# Nanobody design against Pseudomonas YjhB

The target was the NUDIX-family ADP-ribose pyrophosphatase YjhB from Pseudomonas.

Target sequence: MRVRKSARLLVVSPARRILLFRFAHASGALNGSSYWATPGGAVEEGETFASAALRELLEETGIRAPSLGEPVGFRRFEMRMSDGEVVEALEHYFYVRAATEEVCNSLWTTEERAVIAEHRWWTLDDLPLSEETIWPERLTEMVARALAA

Starting nanobody, numbered sequentially rather than by an antibody scheme: QVQLVESGGGSVQAGGSLRLSCAASGSTISNYDMAWFRQAPGKGREGVAVIAIRVNRADAVKGRFTISQDNAKNTLYLQMNSLKPEDTAMYYCAALKKGLPSYNLDDTDLVLYWGQGTQVTVSS

The predicted pose of the binder on its target:
């Protein structure tokens, strides 16, 4: 099984809200699926997890950060890609304090524009109350640990 | 509505392997999250594996069983390796509503359609 390394971002605003994207697939192996997930993406050849996190942060939100701290969370699980391949996902989560709640989508790929239906800044208290699928599971706990550190 | 027909069951010695297939008709399996369940004699039906956006397996079969699907053939598979006598059960293909918020493998209330089952018997 192929290992897919990903960097994910816990982007928290001054209002203590976390940024999630809602993905809604209208084609491919994931057709009919809808879920909220953190910003992030695959680690590319020649990147570290941290450099991939900085790149994905800029590409998906427009936020520039000079550096990131150590990862605040880790996930390993099996996932199905939109092409139908099942991979072992290895995720590192990085905490980012955003200066505002502005999200710039000018660098989104054609595929991202097709599947990202919306973004939302979620109040941390609302996350466990939602009936929608939100990933990672136990996101509120991961953010609380990052804030406490 | 989808109809599900399992095949590939049978008898095998412990340590052996079997591959189960679930052929679907009436609808495409890409419209569902797909799963395998099993029921041993005298026990309730339990989840074995689910393939959705995430793939999940019962602890008892982790590392031994692999769930997969081929959307072009409209078929779900379960590769069962290192079989043990406690794997003896009727195995059921199941179609679940896509995008459910949880993958509790023991929650049969999430299943929309069941197959008829195929028997797997593992002798020591």
């Amino acid at each position: 099984m192929r290992v897919r390394k990903s960097a994910r971002l816990l982007v928290v605003s001054p209002a203590r809200r976390i940024l999630l994207f809602r993905f809604a697939h209208a084609s491919g192996a994931l057709n009919g699926s809808s879920y909220w997930a953190t910003p992030g993406g695959a680690v590319e050849e020649g990147e570290t997890f941290a450099s991939a996190a900085l790149r994905e942060l800029l590409e998906e939100t427009g936020i520039r950060a000079p550096s990131l701290g150590e990862p605040v969370g880790f996930r390993r699980f099996e996932m199905r890609m939109s092409d139908g391949e099942v991979v072992e996902a290895l995720e590192h989560y990085f905490y980012v304090r955003a200066a505002t709640e502005e999200v710039c989508n000018s660098l989104w790929t054609t595929e991202e524009r097709a599947v990202i239906a919306e973004h939302r800044w979620w109040t941390l208290d609302d996350l466990p109350l939602s009936e929608e699928t939100i990933w990672p599971e136990r996101l509120t706990e991961m953010v609380a640990r990052a804030l406490a550190a | 509505q989808v109809q599900l027909v399992e095949s590939g069951g049978g008898s095998v010695q412990a340590g052996g392997s079997l591959r189960l297939s679930c052929a679907a008709s009436g609808s495409t399996i890409s419209n569902y999250d797909m799963a395998w369940f099993r029921q041993a004699p005298g026990k309730g039906r339990e989840g074995v594996a689910v393939i959705a956006i995430r793939v999940n397996r019962a602890d008892a079969v982790k590392g031994r069983f692999t769930i997969s699907q081929d959307n072009a053939k409209n078929t779900l598979y379960l590769q069962m390796n290192s079989l043990k006598p406690e794997d003896t059960a009727m195995y059921y293909c199941a179609a679940l509503k896509k995008g459910l918020p949880s993958y509790n493998l023991d929650d049969t209330d999430l299943v929309l359609y069941w197959g008829q089952g195929t028997q797997v018997t593992v002798s020591s």

All structures and binding changes described here were computational predictions, not laboratory measurements.

## CDR2 and the neighbouring CDR1

Trial 1 made the swap R54F in the binder's CDR2, where the arginine lay against target F77 and W135, close to the like charge of target R75. The variant scored below the starting design, which remained the reference, meaning the best design so far. It could not be placed reliably on the target, so its contacts were unknown, but removing the charge repulsion was apparently not enough when a rigid ring came in its place.

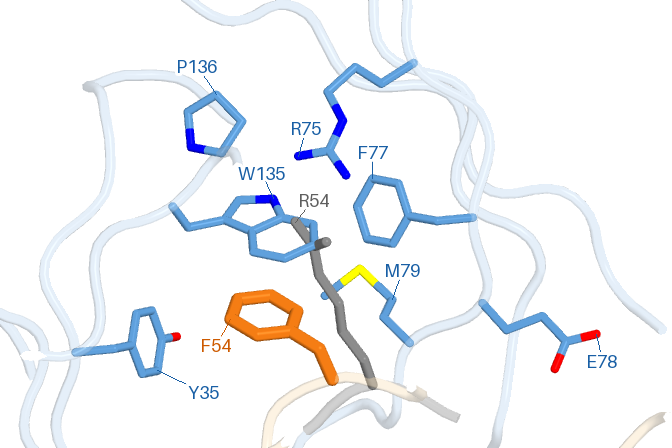
R54F, with the old side chain in gray, the new one in orange and target residues, including R75, F77 and W135, in blue. Only one of the repeated predictions is pictured each time, with dashes for its possible hydrogen bonds; some don't hold up in repeat predictions, and the text doesn't count them.

In trial 2, S30T added a methyl group to a CDR1 serine that only grazed target N31. This was predicted to diminish binding. No dependable complex emerged, and so faint a contact did not explain the loss.

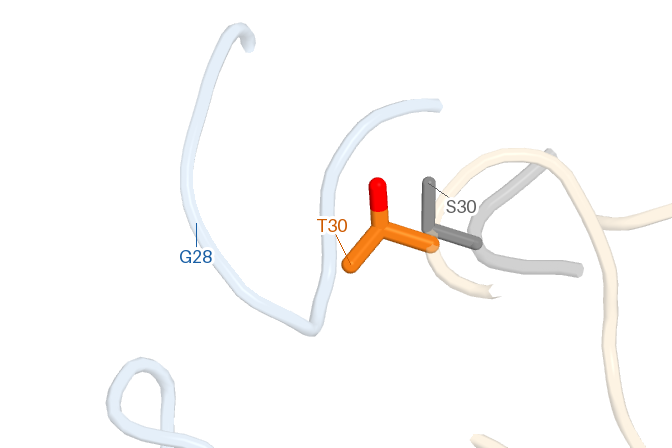
S30T, shown with target G28.

Trial 3 tried R54W, offering an indole to the arginine's aromatic neighbours, target F77 and W135. It scored below the reference, with an uncertain binding geometry. Taken with R54F, this suggested that the site accommodated large, flat side chains poorly.

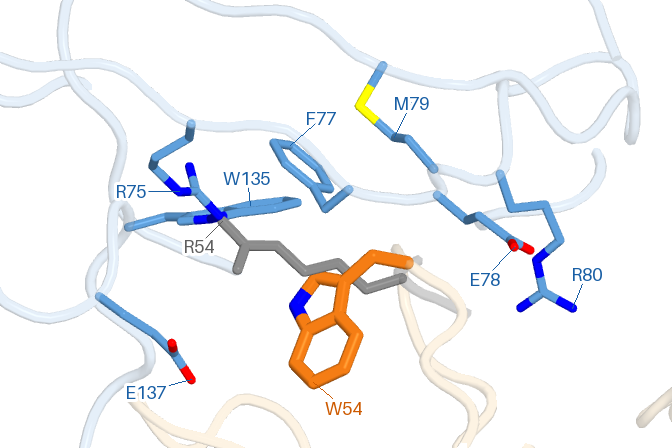
R54W among target R75, F77, W135 and E137.

Trial 4 introduced V55Y. The binder's valine rested on target V86 and shared a main-chain hydrogen bond with target E78. Predicted binding diminished, and the model gave no trustworthy placement. Valine favors the extended backbone that pairs with a strand, so its compact, branched shape may have suited this spot better.

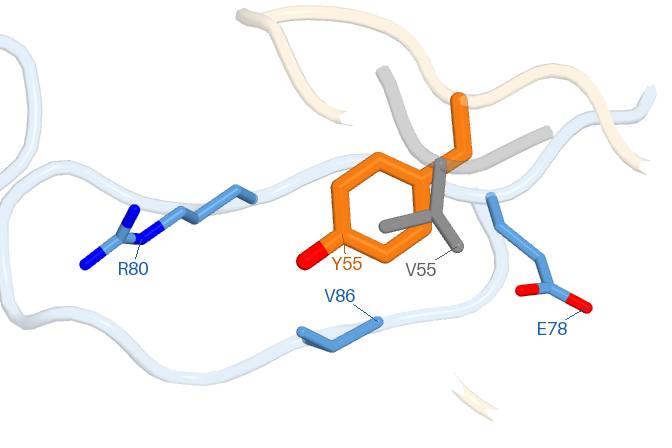
V55Y beside target E78, R80 and V86.

The swap in trial 5 was I53Y, at a CDR2 isoleucine that nestled against target S33, Y35 and W135 while its backbone bonded to that of target R80. The design scored below the reference. Its contacts could not be read with confidence, though tyrosine was plausibly too long for the space.

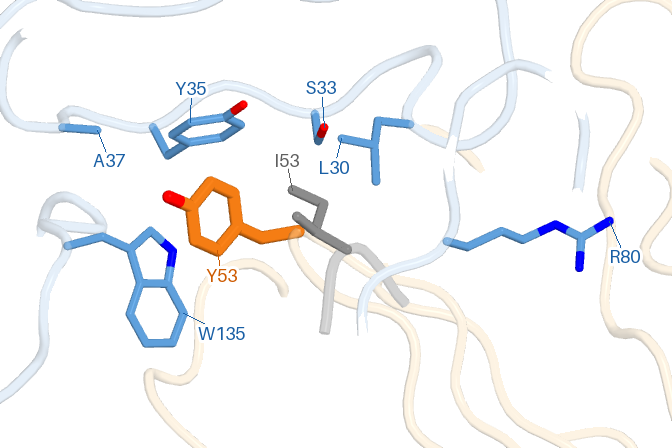
I53Y with target S33, Y35, R80 and W135.

Trial 6, I53F, presented the same ring without its hydroxyl to target S33, Y35 and W135. It too was predicted to diminish binding and left the complex poorly defined. That pointed to the ring's size or shape, more than the hydroxyl, as the likely difficulty.

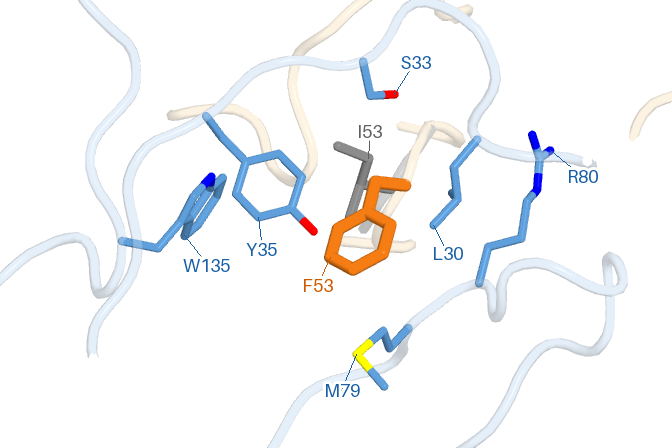
I53F with target S33, Y35, M79 and W135.

In trial 7, R57N replaced the CDR2 arginine that formed a salt bridge with target E78. The result scored below the reference, with no reliable pose. A short, neutral asparagine cannot supply that charge pairing, which probably accounted for the drop.

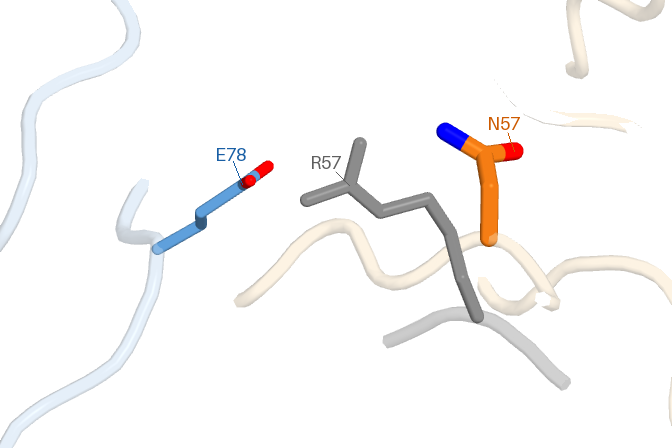
R57N and target E78.

## CDR3 near target T133

Trial 8 made P101H, at a CDR3 proline in only glancing contact with target T133. The swap was predicted to diminish binding, and the nanobody's position became uncertain. The contact offered little explanation, although proline restricts the backbone and may have helped hold the loop in shape.

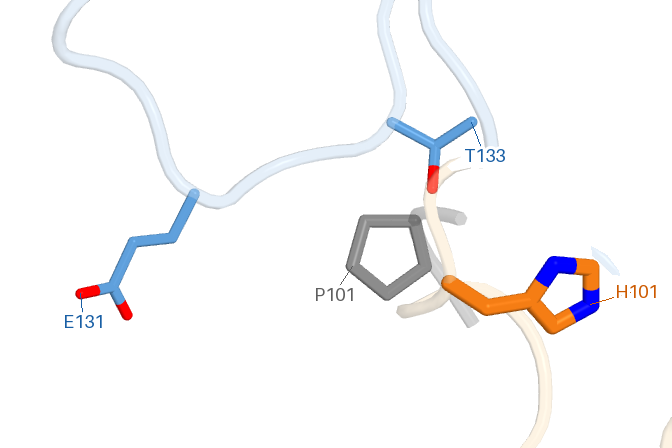
P101H near target E131 and T133.

## The target's F77–R80 strand and the CDR3 flank

Trial 9 combined two CDR2 swaps, A52G/R54V. Binder A52 hydrogen-bonded through its backbone to target R80, while binder R54 leaned on target F77 and W135 near R75. The pair was predicted to boost binding and became the new reference. Binder G52 kept the bond to target R80 and V54 sat against target F77, although binder K98 lost its hydrogen bond to the backbone of target N31. Valine may have relieved the charge repulsion without the bulk of an aromatic ring, and glycine may have let the loop adjust. Neither swap was tested alone, so the gain belonged to the pair.

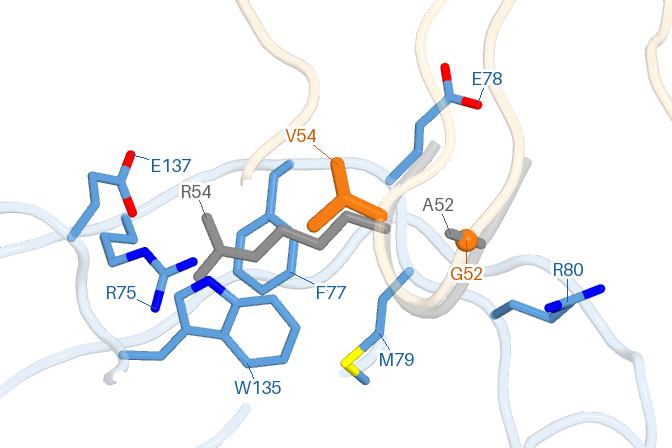
A52G/R54V with target R75, F77, R80 and W135.

Trial 10 added G99Y/Y103N to that design. In CDR3, the backbone of G99 had bonded to target T133, whereas Y103 had no consistent partner. The variant scored below the reference and yielded no convincing complex. A large ring at 99 or the loss of one at 103 could have disturbed the loop, but the effects could not be separated.

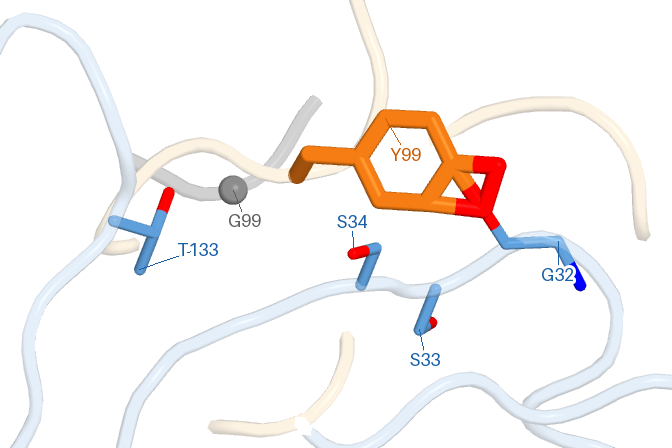
G99Y with target G32, S33, S34 and T133.

Trial 11 tested I53T, placing a smaller, polar side chain where isoleucine met target S33, Y35 and W135. It scored far below the reference. There was no dependable pose to inspect, but a hydroxyl would likely have been costly to bury against those aromatic rings, with less hydrocarbon surface to compensate.

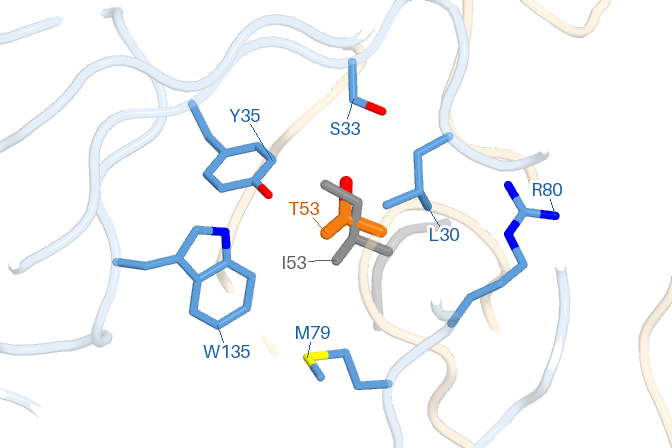
I53T among target S33, Y35, R80 and W135.

Trial 12 made V55Y/Y103H. Binder V55 touched target V86 and paired with the backbone of target E78, while binder Y103 made no lasting contact. Together the swaps were predicted to diminish binding. Y55 preserved both of the valine's interactions, and H103 found no steady partner. Elsewhere, binder K97 gained a hydrogen bond to the backbone of target E131, and the backbones of binder G99 and P101 bonded to target W135 and R75, respectively. Binder I53 lost touch with target S33, and G99 lost its bond to target T133. The interface seemed to have shifted, though these mixed changes did not clearly explain the decline.

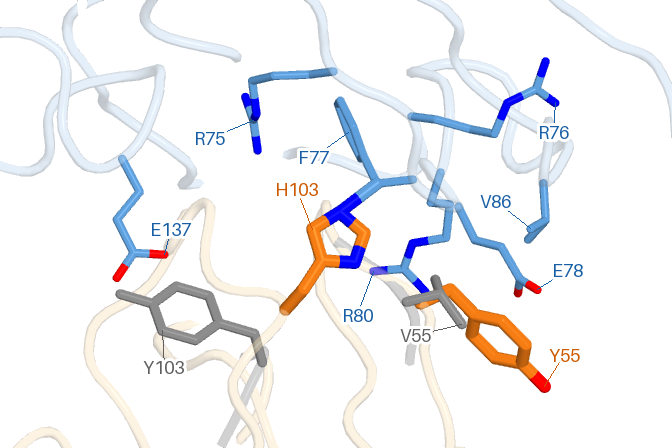
V55Y/Y103H with target R75, E78, V86 and E137.

## CDR3 and the target's G32–S34 stretch

In trial 13, Y103F removed the hydroxyl from a binder tyrosine that had no persistent contact with the target. It scored about level with the reference and was not carried forward. Phenylalanine made no steady contact either, suggesting that the hydroxyl contributed little in this design.

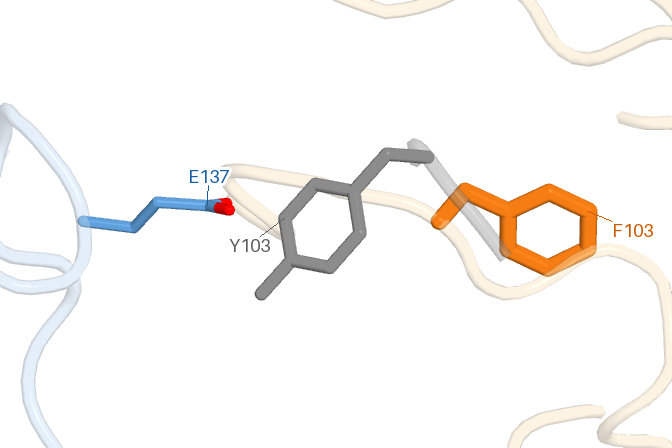
Y103F and target E137.

Trial 14 made G99N, giving a side chain to the binder glycine whose backbone bonded to target T133. The swap was predicted to boost binding, and it joined A52G/R54V in the reference. N99 kept that backbone bond, settled against target S33 and T133, and added hydrogen bonds to target S33 and the backbone of S34. A small amide can both donate and accept hydrogen bonds, which probably suited this polar stretch.

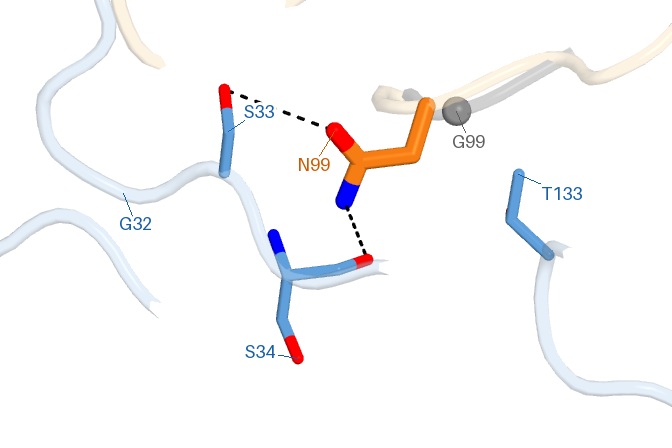
G99N with target G32, S33, S34 and T133.

Trial 15 introduced K98N/P101Y. In the reference, binder K98 lay along target G32 and S33, and binder P101 rested on target T133 with a backbone hydrogen bond to target W135. Predicted binding diminished sharply, and no reliable arrangement was found. Shortening the lysine may have removed useful contact, and replacing the proline may have loosened the loop, as suspected for P101H. Neither could be singled out.

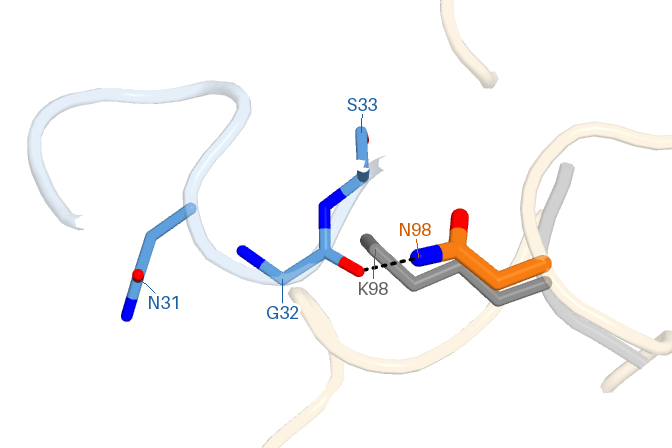
K98N beside target N31, G32 and S33.

## CDR2 against target Y35 and W135

Trial 16 tried I53P, at the isoleucine that contacted target S33, Y35 and W135 and paired with the backbone of target R80. The design scored far above the reference and replaced it. P53 no longer touched target S33 but kept both aromatic contacts and the backbone bond. Binder N99 traded its hydrogen bond to target S33 for one to the backbone of G32 and came to rest against S34. The backbone of binder L100 gained a bond to target T133, while binder G52 lost its bond to target R80. Proline is compact and nonpolar, avoiding both aromatic bulk and threonine's hydroxyl, and its ring may have held CDR2 in a shape that fitted the target.

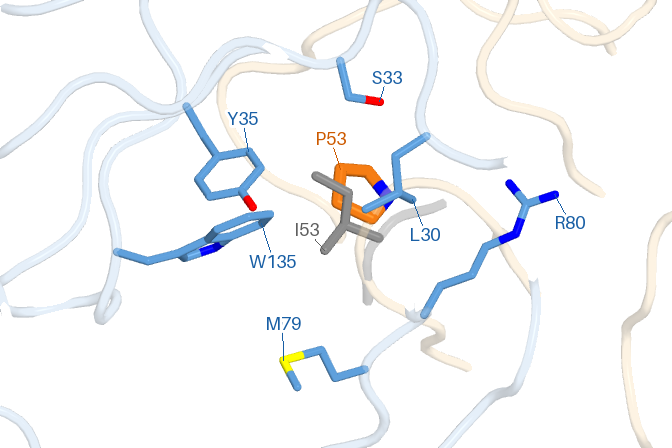
I53P among target S33, Y35, R80 and W135.

## The whole interface

The best design carried A52G/I53P/R54V/G99N. It scored far above the starting nanobody, and its interface was predicted with confidence.

Final sequence: QVQLVESGGGSVQAGGSLRLSCAASGSTISNYDMAWFRQAPGKGREGVAVIGPVVNRADAVKGRFTISQDNAKNTLYLQMNSLKPEDTAMYYCAALKKNLPSYNLDDTDLVLYWGQGTQVTVSS

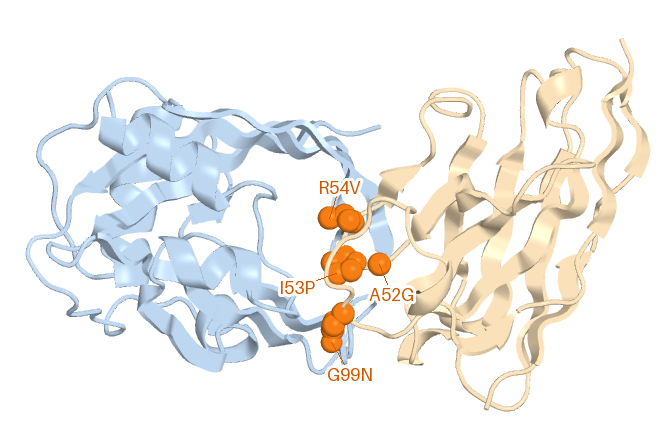
The final complex, with the target in pale blue, the binder in pale orange and the side chains that differ from the start as orange spheres.

The predictions favored a CDR2 laid along the target's F77–R80 strand, with binder positions 53 and 55 bonded backbone to backbone with target R80 and E78. Compact, nonpolar side chains suited this segment: P53 against target Y35 and W135, V54 (introduced with G52) against target F77 and W135, and V55 against target E78 and V86. A long, positive side chain at binder 57 paired with target E78, while binder I51 and framework Q69 rested against target R80.

In CDR3, the predictions favored a small amide at 99, bonded to the backbone of target G32 and S34, with K98 and P101 retained. In the final model, binder L100 and S102 also hydrogen-bonded to target T133 and E137, respectively, and binder Y103 now lay against target W135.

The changes the predictions argued against were aromatic rings at binder 53, 54 or 55, polar threonine at 53, threonine at 30, loss of the salt bridge at 57 and replacement of P101. G99Y, Y103N, Y103H and K98N appeared only in pairs that scored below their references, so their individual effects remained unresolved.